The target was a DUF465 domain-containing protein from Desulfomicrobiaceae.

Target sequence: MSTPNANASASNPDTTIVHLEREIAAFEHEQAQLLSRIRELRDAEAADSTLSHAAEIFALQQEKLRLDTEILFRRNKIRLLQSQWA

Starting minibinder sequence: SDEELLEAGDLVVEFLEQVLGSPDAYEELLKKAEEGFSEKDQEALVEKAREIAEKRTSNPLVIATVVESAKVIVKLMAELLEEQAEALAAQ

Co-folded model of the target and the binder:
Amino acid sequence: MSTPNANASASNPDTTIVHLEREIAAFEHEQAQLLSRIRELRDAEAADSTLSHAAEIFALQQEKLRLDTEILFRRNKIRLLQSQWA
Amino acid sequence: SDEELLEAGDLVVEFLEQVLGSPDAYEELLKKAEEGFSEKDQEALVEKAREIAEKRTSNPLVIATVVESAKVIVKLMAELLEEQAEALAAQ
């Protein structure tokens, strides 16, 4: 069975990179929402020293770590696909 | 305490940057995953997180929290690495 033409930009590698970029953008959007919420909670603590939101902030940081991991993996996948074409 | 939870979170970020923050680190992990990313490989990564925490604090609660959080992250990493290794093998 013949292999697909590796130089065909619309076949597998370019389509794969586009999908990975879309996934990264979606994760970055979620991450921006988490960072905004963390900032709100820290601002509230700064405005009122009797408040502590550390448990919620920690939970949001753990979710941010999950998103960081997903993003870094997809960025590394893109880099490997691009180096295969260079 | 709340402060200990926040410190632990920051240390896990440092761990993540060390193991995935460079192309060379990622490629090394992927090479291991081509053989199957074992529980022993996962334990080695969690140990690295513990070492990072121990360099920054002697507080056993912070260290334990870093280790537990790293276990969750490392399990996700193992799943993503094996998925990528399977995809490459199918080419």

All structures and binding effects described here are model predictions, and experiments might show otherwise.

The first design mutated leucine 76 to lysine in the binder's fourth helix and ranked lower than the starting sequence, which remained the incumbent. Leu76 had packed against the target's Arg66 and Thr69. The lysine left both for a salt bridge with target Glu70, and binder Gln84 lost its packing on target Lys77. The new charge pair apparently did not repay the lost packing.

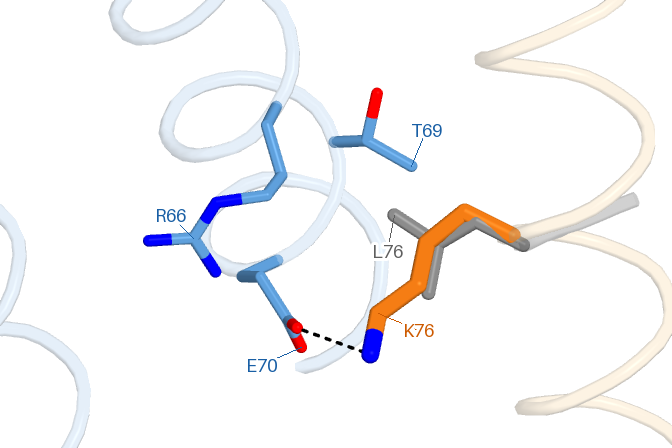
Leucine 76 to lysine beside target Arg66, Thr69 and Glu70, with the old side chain in gray, the new one in orange and the target's residues in blue. In every panel, a dashed line is a polar contact in that particular model; the discussion ignores those that don't recur across predictions.

Mutating leucine 6 to methionine, in the first helix, left the prediction essentially unchanged. Both side chains only grazed the target's Arg42 and Gln61, polar residues that probably had little use for either nonpolar group.

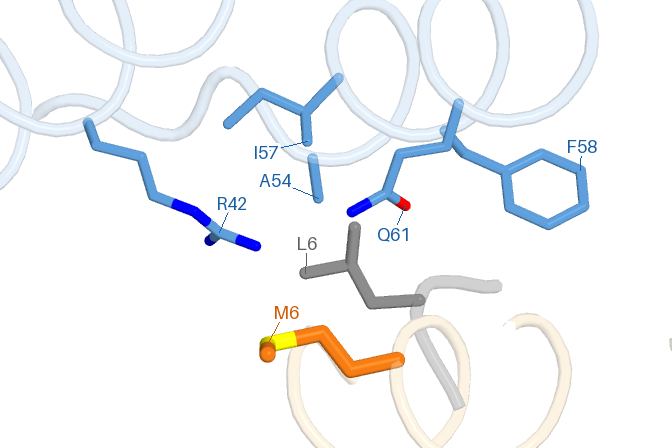
Leucine 6 to methionine, with target residues including Arg42 and Gln61.

Leucine 6 to alanine also ranked level with the incumbent. Alanine kept just a faint contact with target Arg42. Since most of the side chain could go without penalty, the leucine seemed to contribute little, and it stayed by default.

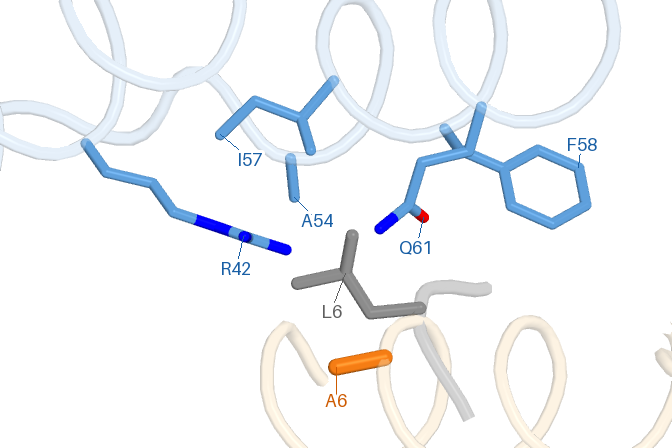
Leucine 6 to alanine, with target residues including Arg42 and Gln61.

With leucine 76 mutated to methionine, the design came out behind in the prediction. Methionine packed on the same target residues, Arg66 and Thr69, and binder Gln84 even gained a hydrogen bond to target Lys77. The contacts did not explain the loss, although branched leucine may have fitted better than a flexible chain.

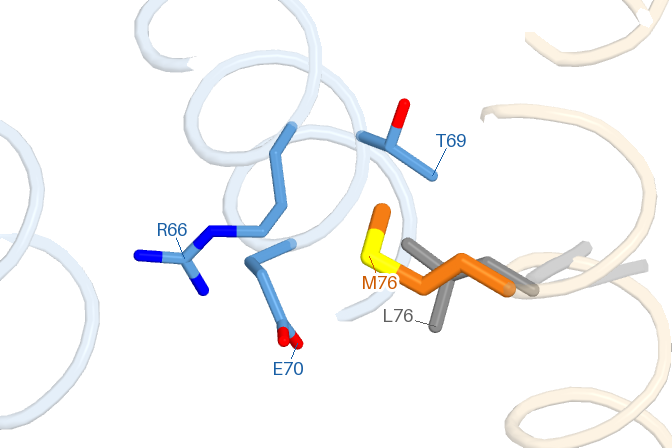
Leucine 76 to methionine near target Arg66, Thr69 and Glu70.

Glycine 9 to tyrosine, in the first helix, brought neither a predicted gain nor a loss. Glycine had made no lasting contact, whereas tyrosine packed on the target's Gln61 and Leu65 and hydrogen-bonded to its Lys64. Binder Gln84 again formed a hydrogen bond to target Lys77. There was evidently room for a side chain, but added contacts alone were not enough, and the mutation was dropped.

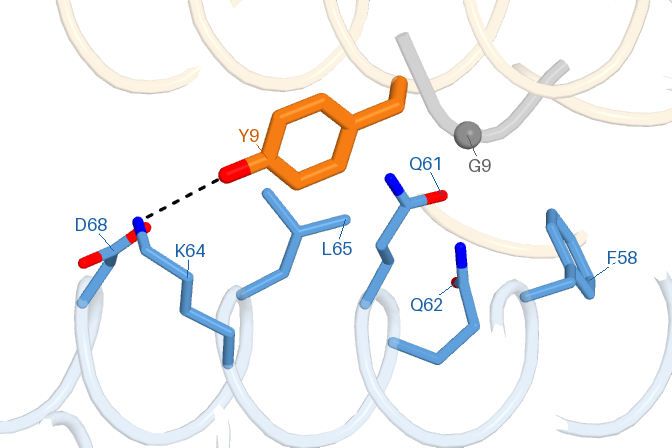
Glycine 9 to tyrosine, with target residues including Gln61, Lys64 and Leu65.

When leucine 80 was mutated to phenylalanine in the fourth helix, the modelled interface deteriorated sharply. Leu80 had rested on the target's Phe73, but the mutant could not be placed on the target with any confidence. A rigid ring may have been hard to accommodate there, though no reliable structure was available to show it.

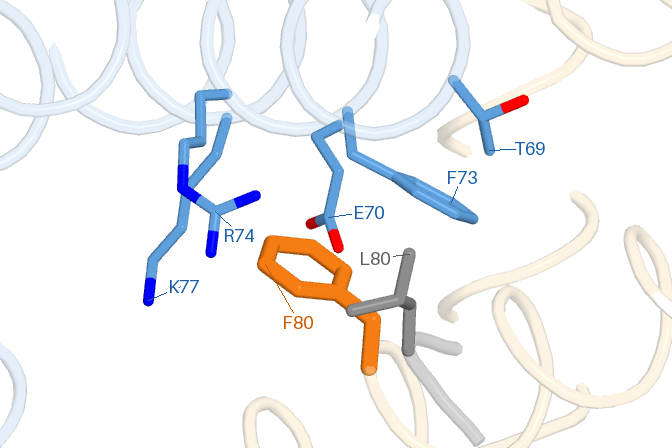
Leucine 80 to phenylalanine, with target residues including Glu70, Phe73 and Arg74.

Leucine 6 to aspartate was predicted to stabilize the complex and became the incumbent. Where leucine had hardly reached the target, aspartate formed a salt bridge with its Arg42 and a hydrogen bond with its Gln61. Binder Asp2 also gave up packing on target Ala54 and paired with Arg42. The indifference to methionine and alanine suggested that this site rewarded complementary charge rather than nonpolar bulk.

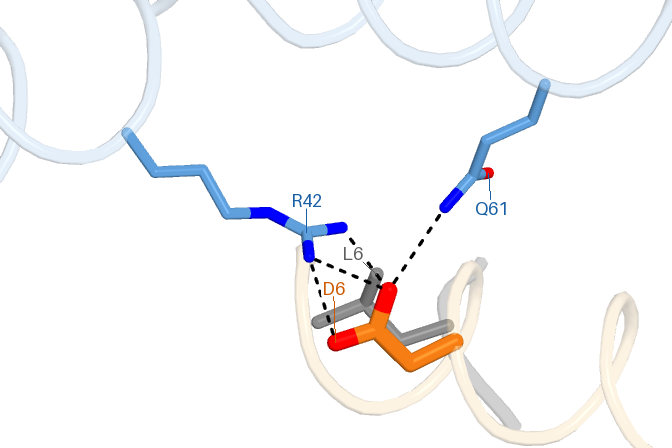
Leucine 6 to aspartate beside target Arg42 and Gln61, with the old binder overlaid on the new pose.

The next design mutated leucine 5 to tyrosine in the first helix and ranked lower. Leucine had packed on the target's Phe58, and tyrosine retained that contact while adding target Ala54. The contacts gave no clear cause, but the broad ring may have sat less comfortably on this nonpolar patch.

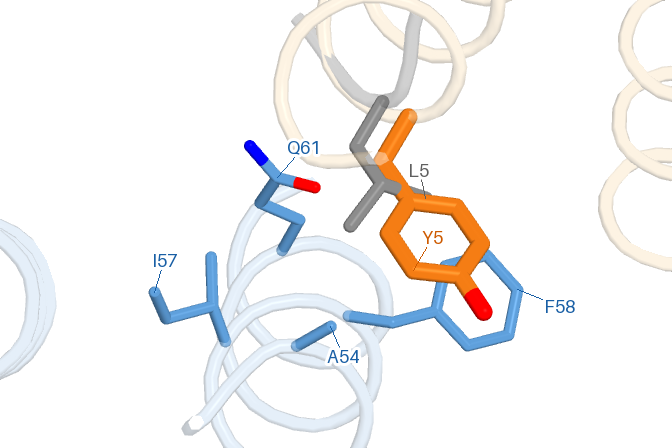
Leucine 5 to tyrosine near target Ala54, Ile57, Phe58 and Gln61.

Tyrosine 26 to arginine, in the second helix, produced a large predicted loss. Tyr26 had packed against the target's Phe73, Asn76 and Leu80. The mutant adopted a different pose, with the arginine lying on target Phe58, several helical turns away. The tyrosine therefore seemed to help fix the binder's position.

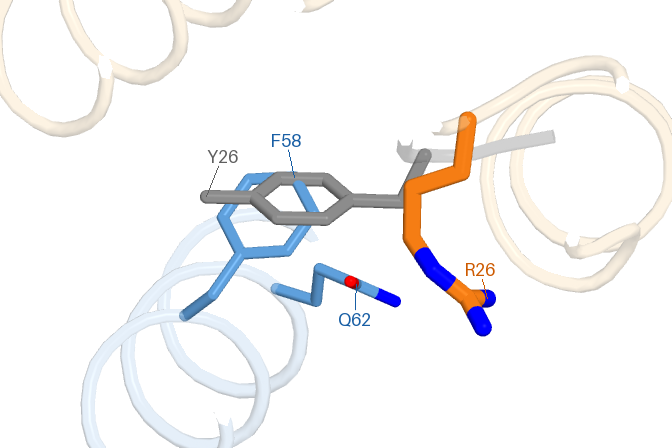
Tyrosine 26 to arginine with target Phe58 and Gln62, the old binder superimposed on the new pose.

Mutating leucine 76 to asparagine put the design far behind in the prediction. The short, polar side chain only brushed the target's Arg66, Thr69 and Glu70, giving up leucine's packing on the first two. Together with lysine and methionine, this pointed to a need for nonpolar bulk of a particular shape.

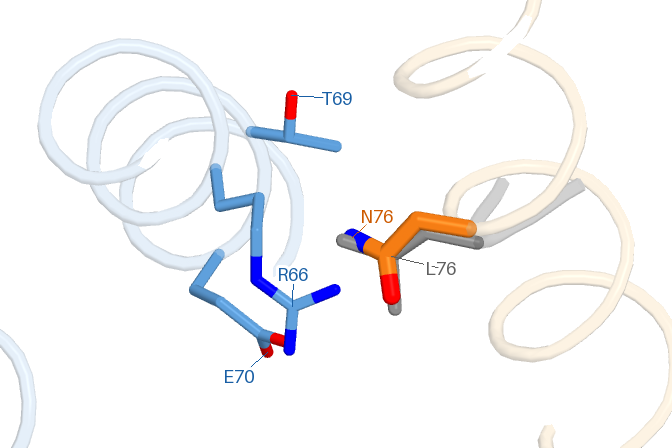
Leucine 76 to asparagine near target Arg66, Thr69 and Glu70.

The modelled interface improved when glycine 9 was mutated to glutamate, and this design, which retained Asp6, took over as incumbent. Glycine had scarcely met the target's Leu65. Glutamate packed on target Gln61 and Leu65, hydrogen-bonded to Gln61 and formed a salt bridge with target Lys64. Tyrosine had reached the same residues without benefit, so the charge pair was a plausible source of the gain, although tyrosine had been tested before Asp6 was present.

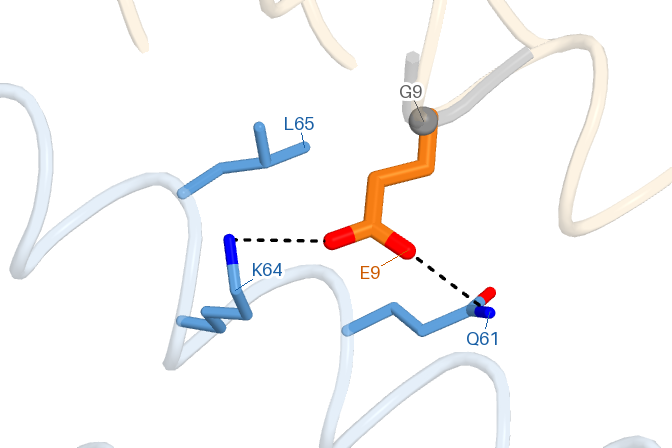
Glycine 9 to glutamate beside target Gln61, Lys64 and Leu65.

Tyrosine 26 to phenylalanine was predicted to destabilize the complex severely. The pose changed, and the ring moved from the target's Phe73, Asn76 and Leu80 to its Phe58, Gln61 and Gln62. As with arginine, the original placement was lost, so an aromatic ring alone seemed insufficient. The hydroxyl may have mattered, though no hydrogen bond from it was evident.

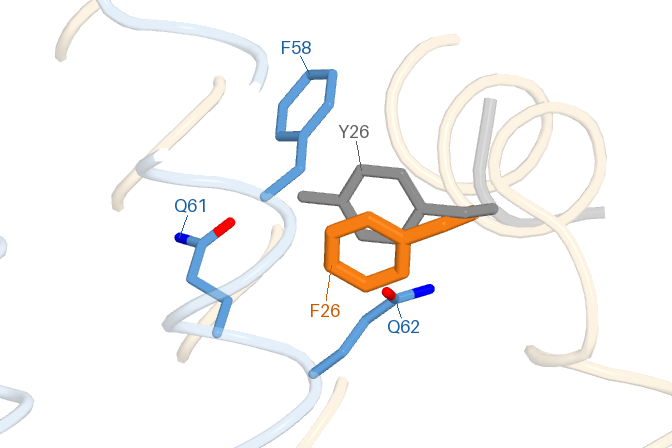
Tyrosine 26 to phenylalanine with target Phe58, Gln61 and Gln62, the old binder overlaid on the new pose.

A design with aspartate 6 mutated to serine ranked lower than the incumbent. The salt bridge to target Arg42 and the hydrogen bond to target Gln61 disappeared, serine found no stable partner, and the binder shifted pose. This supported the inference that position 6 needed a carboxylate, with polarity alone not enough.

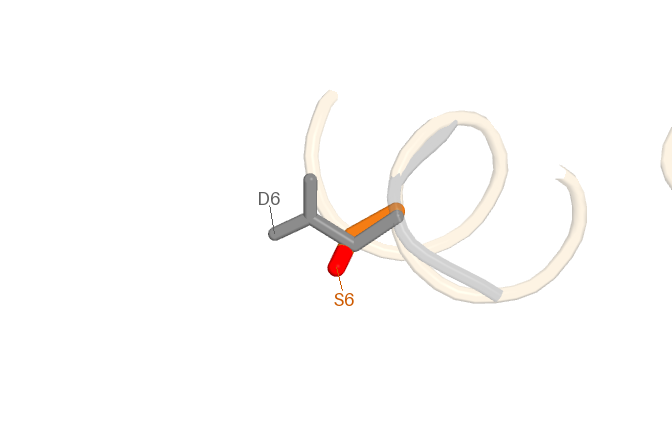
Aspartate 6 to serine, with the old binder superimposed on the new pose and no target residue near enough to draw.

Leucine 80 to arginine came out ahead in the prediction and was carried forward with Asp6 and Glu9. Leucine had by then been packing on the target's Glu70 and Phe73. Arginine stayed on Phe73 and formed a salt bridge with Glu70, against which binder Leu76 now also packed. Its long stem probably preserved the nonpolar contact while its charged tip gained enough to outweigh repulsion from the nearby target Arg74.

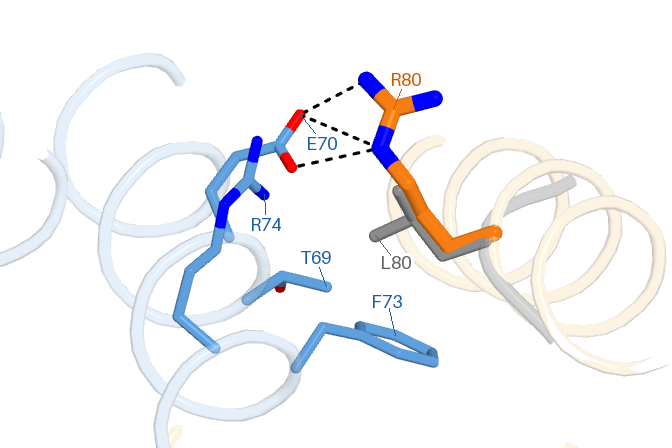
Leucine 80 to arginine among target Thr69, Glu70, Phe73 and Arg74.

Mutating leucine 5 to arginine made no appreciable difference to the ranking, so leucine was kept. In this incumbent it packed on the target's Ala54, Ile57 and Phe58, and arginine retained all but Ile57. An aliphatic stem could apparently stand in for leucine where the tyrosine ring had not.

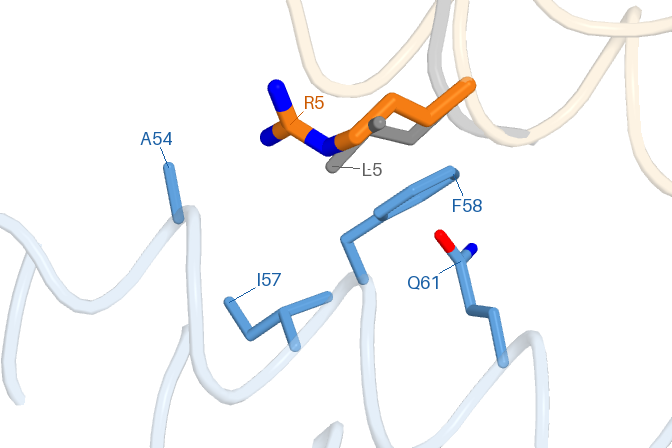
Leucine 5 to arginine near target Ala54, Ile57, Phe58 and Gln61.

Isoleucine 73 to histidine, in the fourth helix, ranked about even with the incumbent and was not adopted. Histidine preserved isoleucine's packing on the target's Leu65, added packing on its Gln62 and Arg66, and hydrogen-bonded to Gln62. Binder Leu76 meanwhile lost contact with target Glu70. That loss, or the cost of burying a polar ring, may have cancelled the additions.

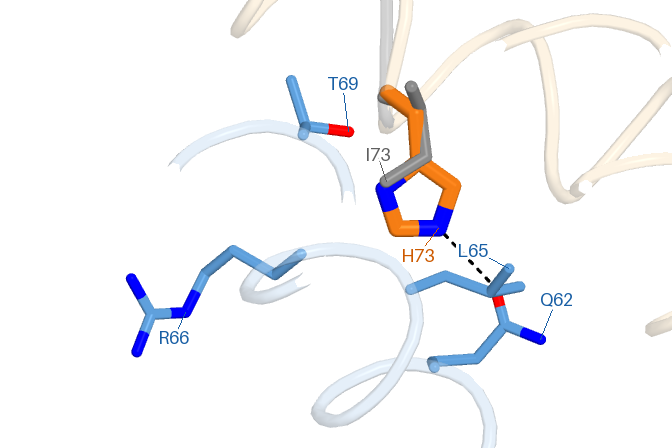
Isoleucine 73 to histidine among target Gln62, Leu65, Arg66 and Thr69.

Arginine 80 to methionine ranked far lower. The salt bridge with target Glu70 and the packing on target Phe73 both vanished as the binder took another pose, placing methionine on the target's Gln61 and Leu65. Lost charge was unlikely to be the whole explanation, since uncharged leucine had held the original site. Side-chain shape probably mattered too, as phenylalanine had suggested.

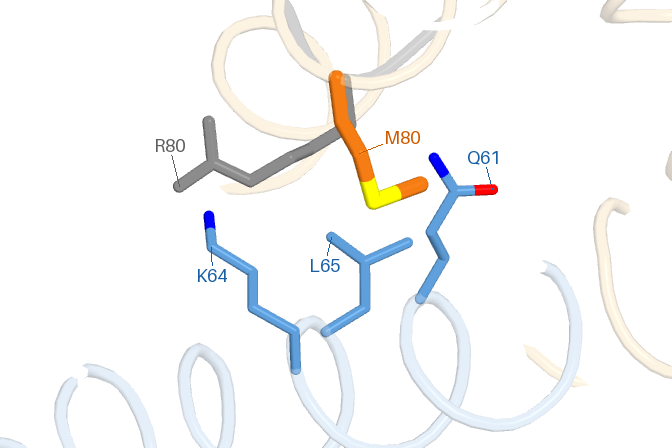
Arginine 80 to methionine with target Gln61, Lys64 and Leu65, the old binder overlaid on the new pose.

The best design overall thus combined leucine 6 to aspartate, glycine 9 to glutamate and leucine 80 to arginine. It ranked far higher than the starting sequence, and its interface was predicted with confidence.

Final minibinder sequence: SDEELDEAEDLVVEFLEQVLGSPDAYEELLKKAEEGFSEKDQEALVEKAREIAEKRTSNPLVIATVVESAKVIVKLMAERLEEQAEALAAQ

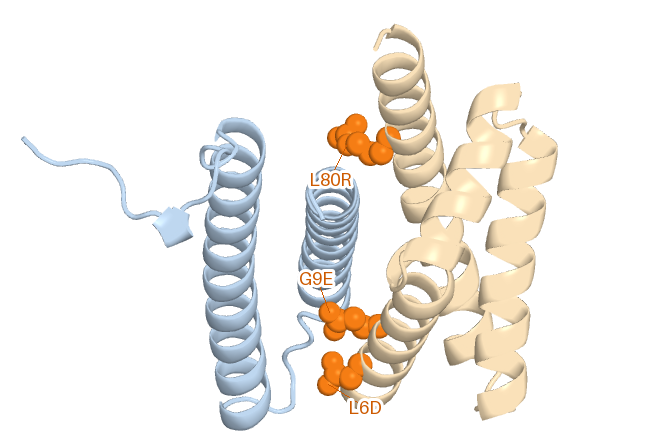
The whole final complex, with the target in pale blue, the binder in pale orange and the side chains that differ from the start as orange spheres.

Against this target, the predictions favored a largely nonpolar interface flanked by complementary charges. Binder Leu5 covered the target's Ala54, Ile57 and Phe58, and binder Val12 and Ile73 met its Leu65. Target Phe73 was surrounded by binder Leu20, Tyr26, Met77, Arg80 and Leu81. Among the residues tested, position 26 needed tyrosine and position 76 needed leucine, whereas position 5 tolerated arginine and position 73 histidine. The predicted gains came from acidic side chains at positions 6 and 9, facing the target's Arg42, Gln61 and Lys64, and from a long basic side chain at position 80 that reached target Glu70 while still packing on Phe73. The predictions disfavored serine in place of Asp6, tyrosine at position 5, phenylalanine or methionine at position 80, and trading established packing for a salt bridge, as lysine did at position 76.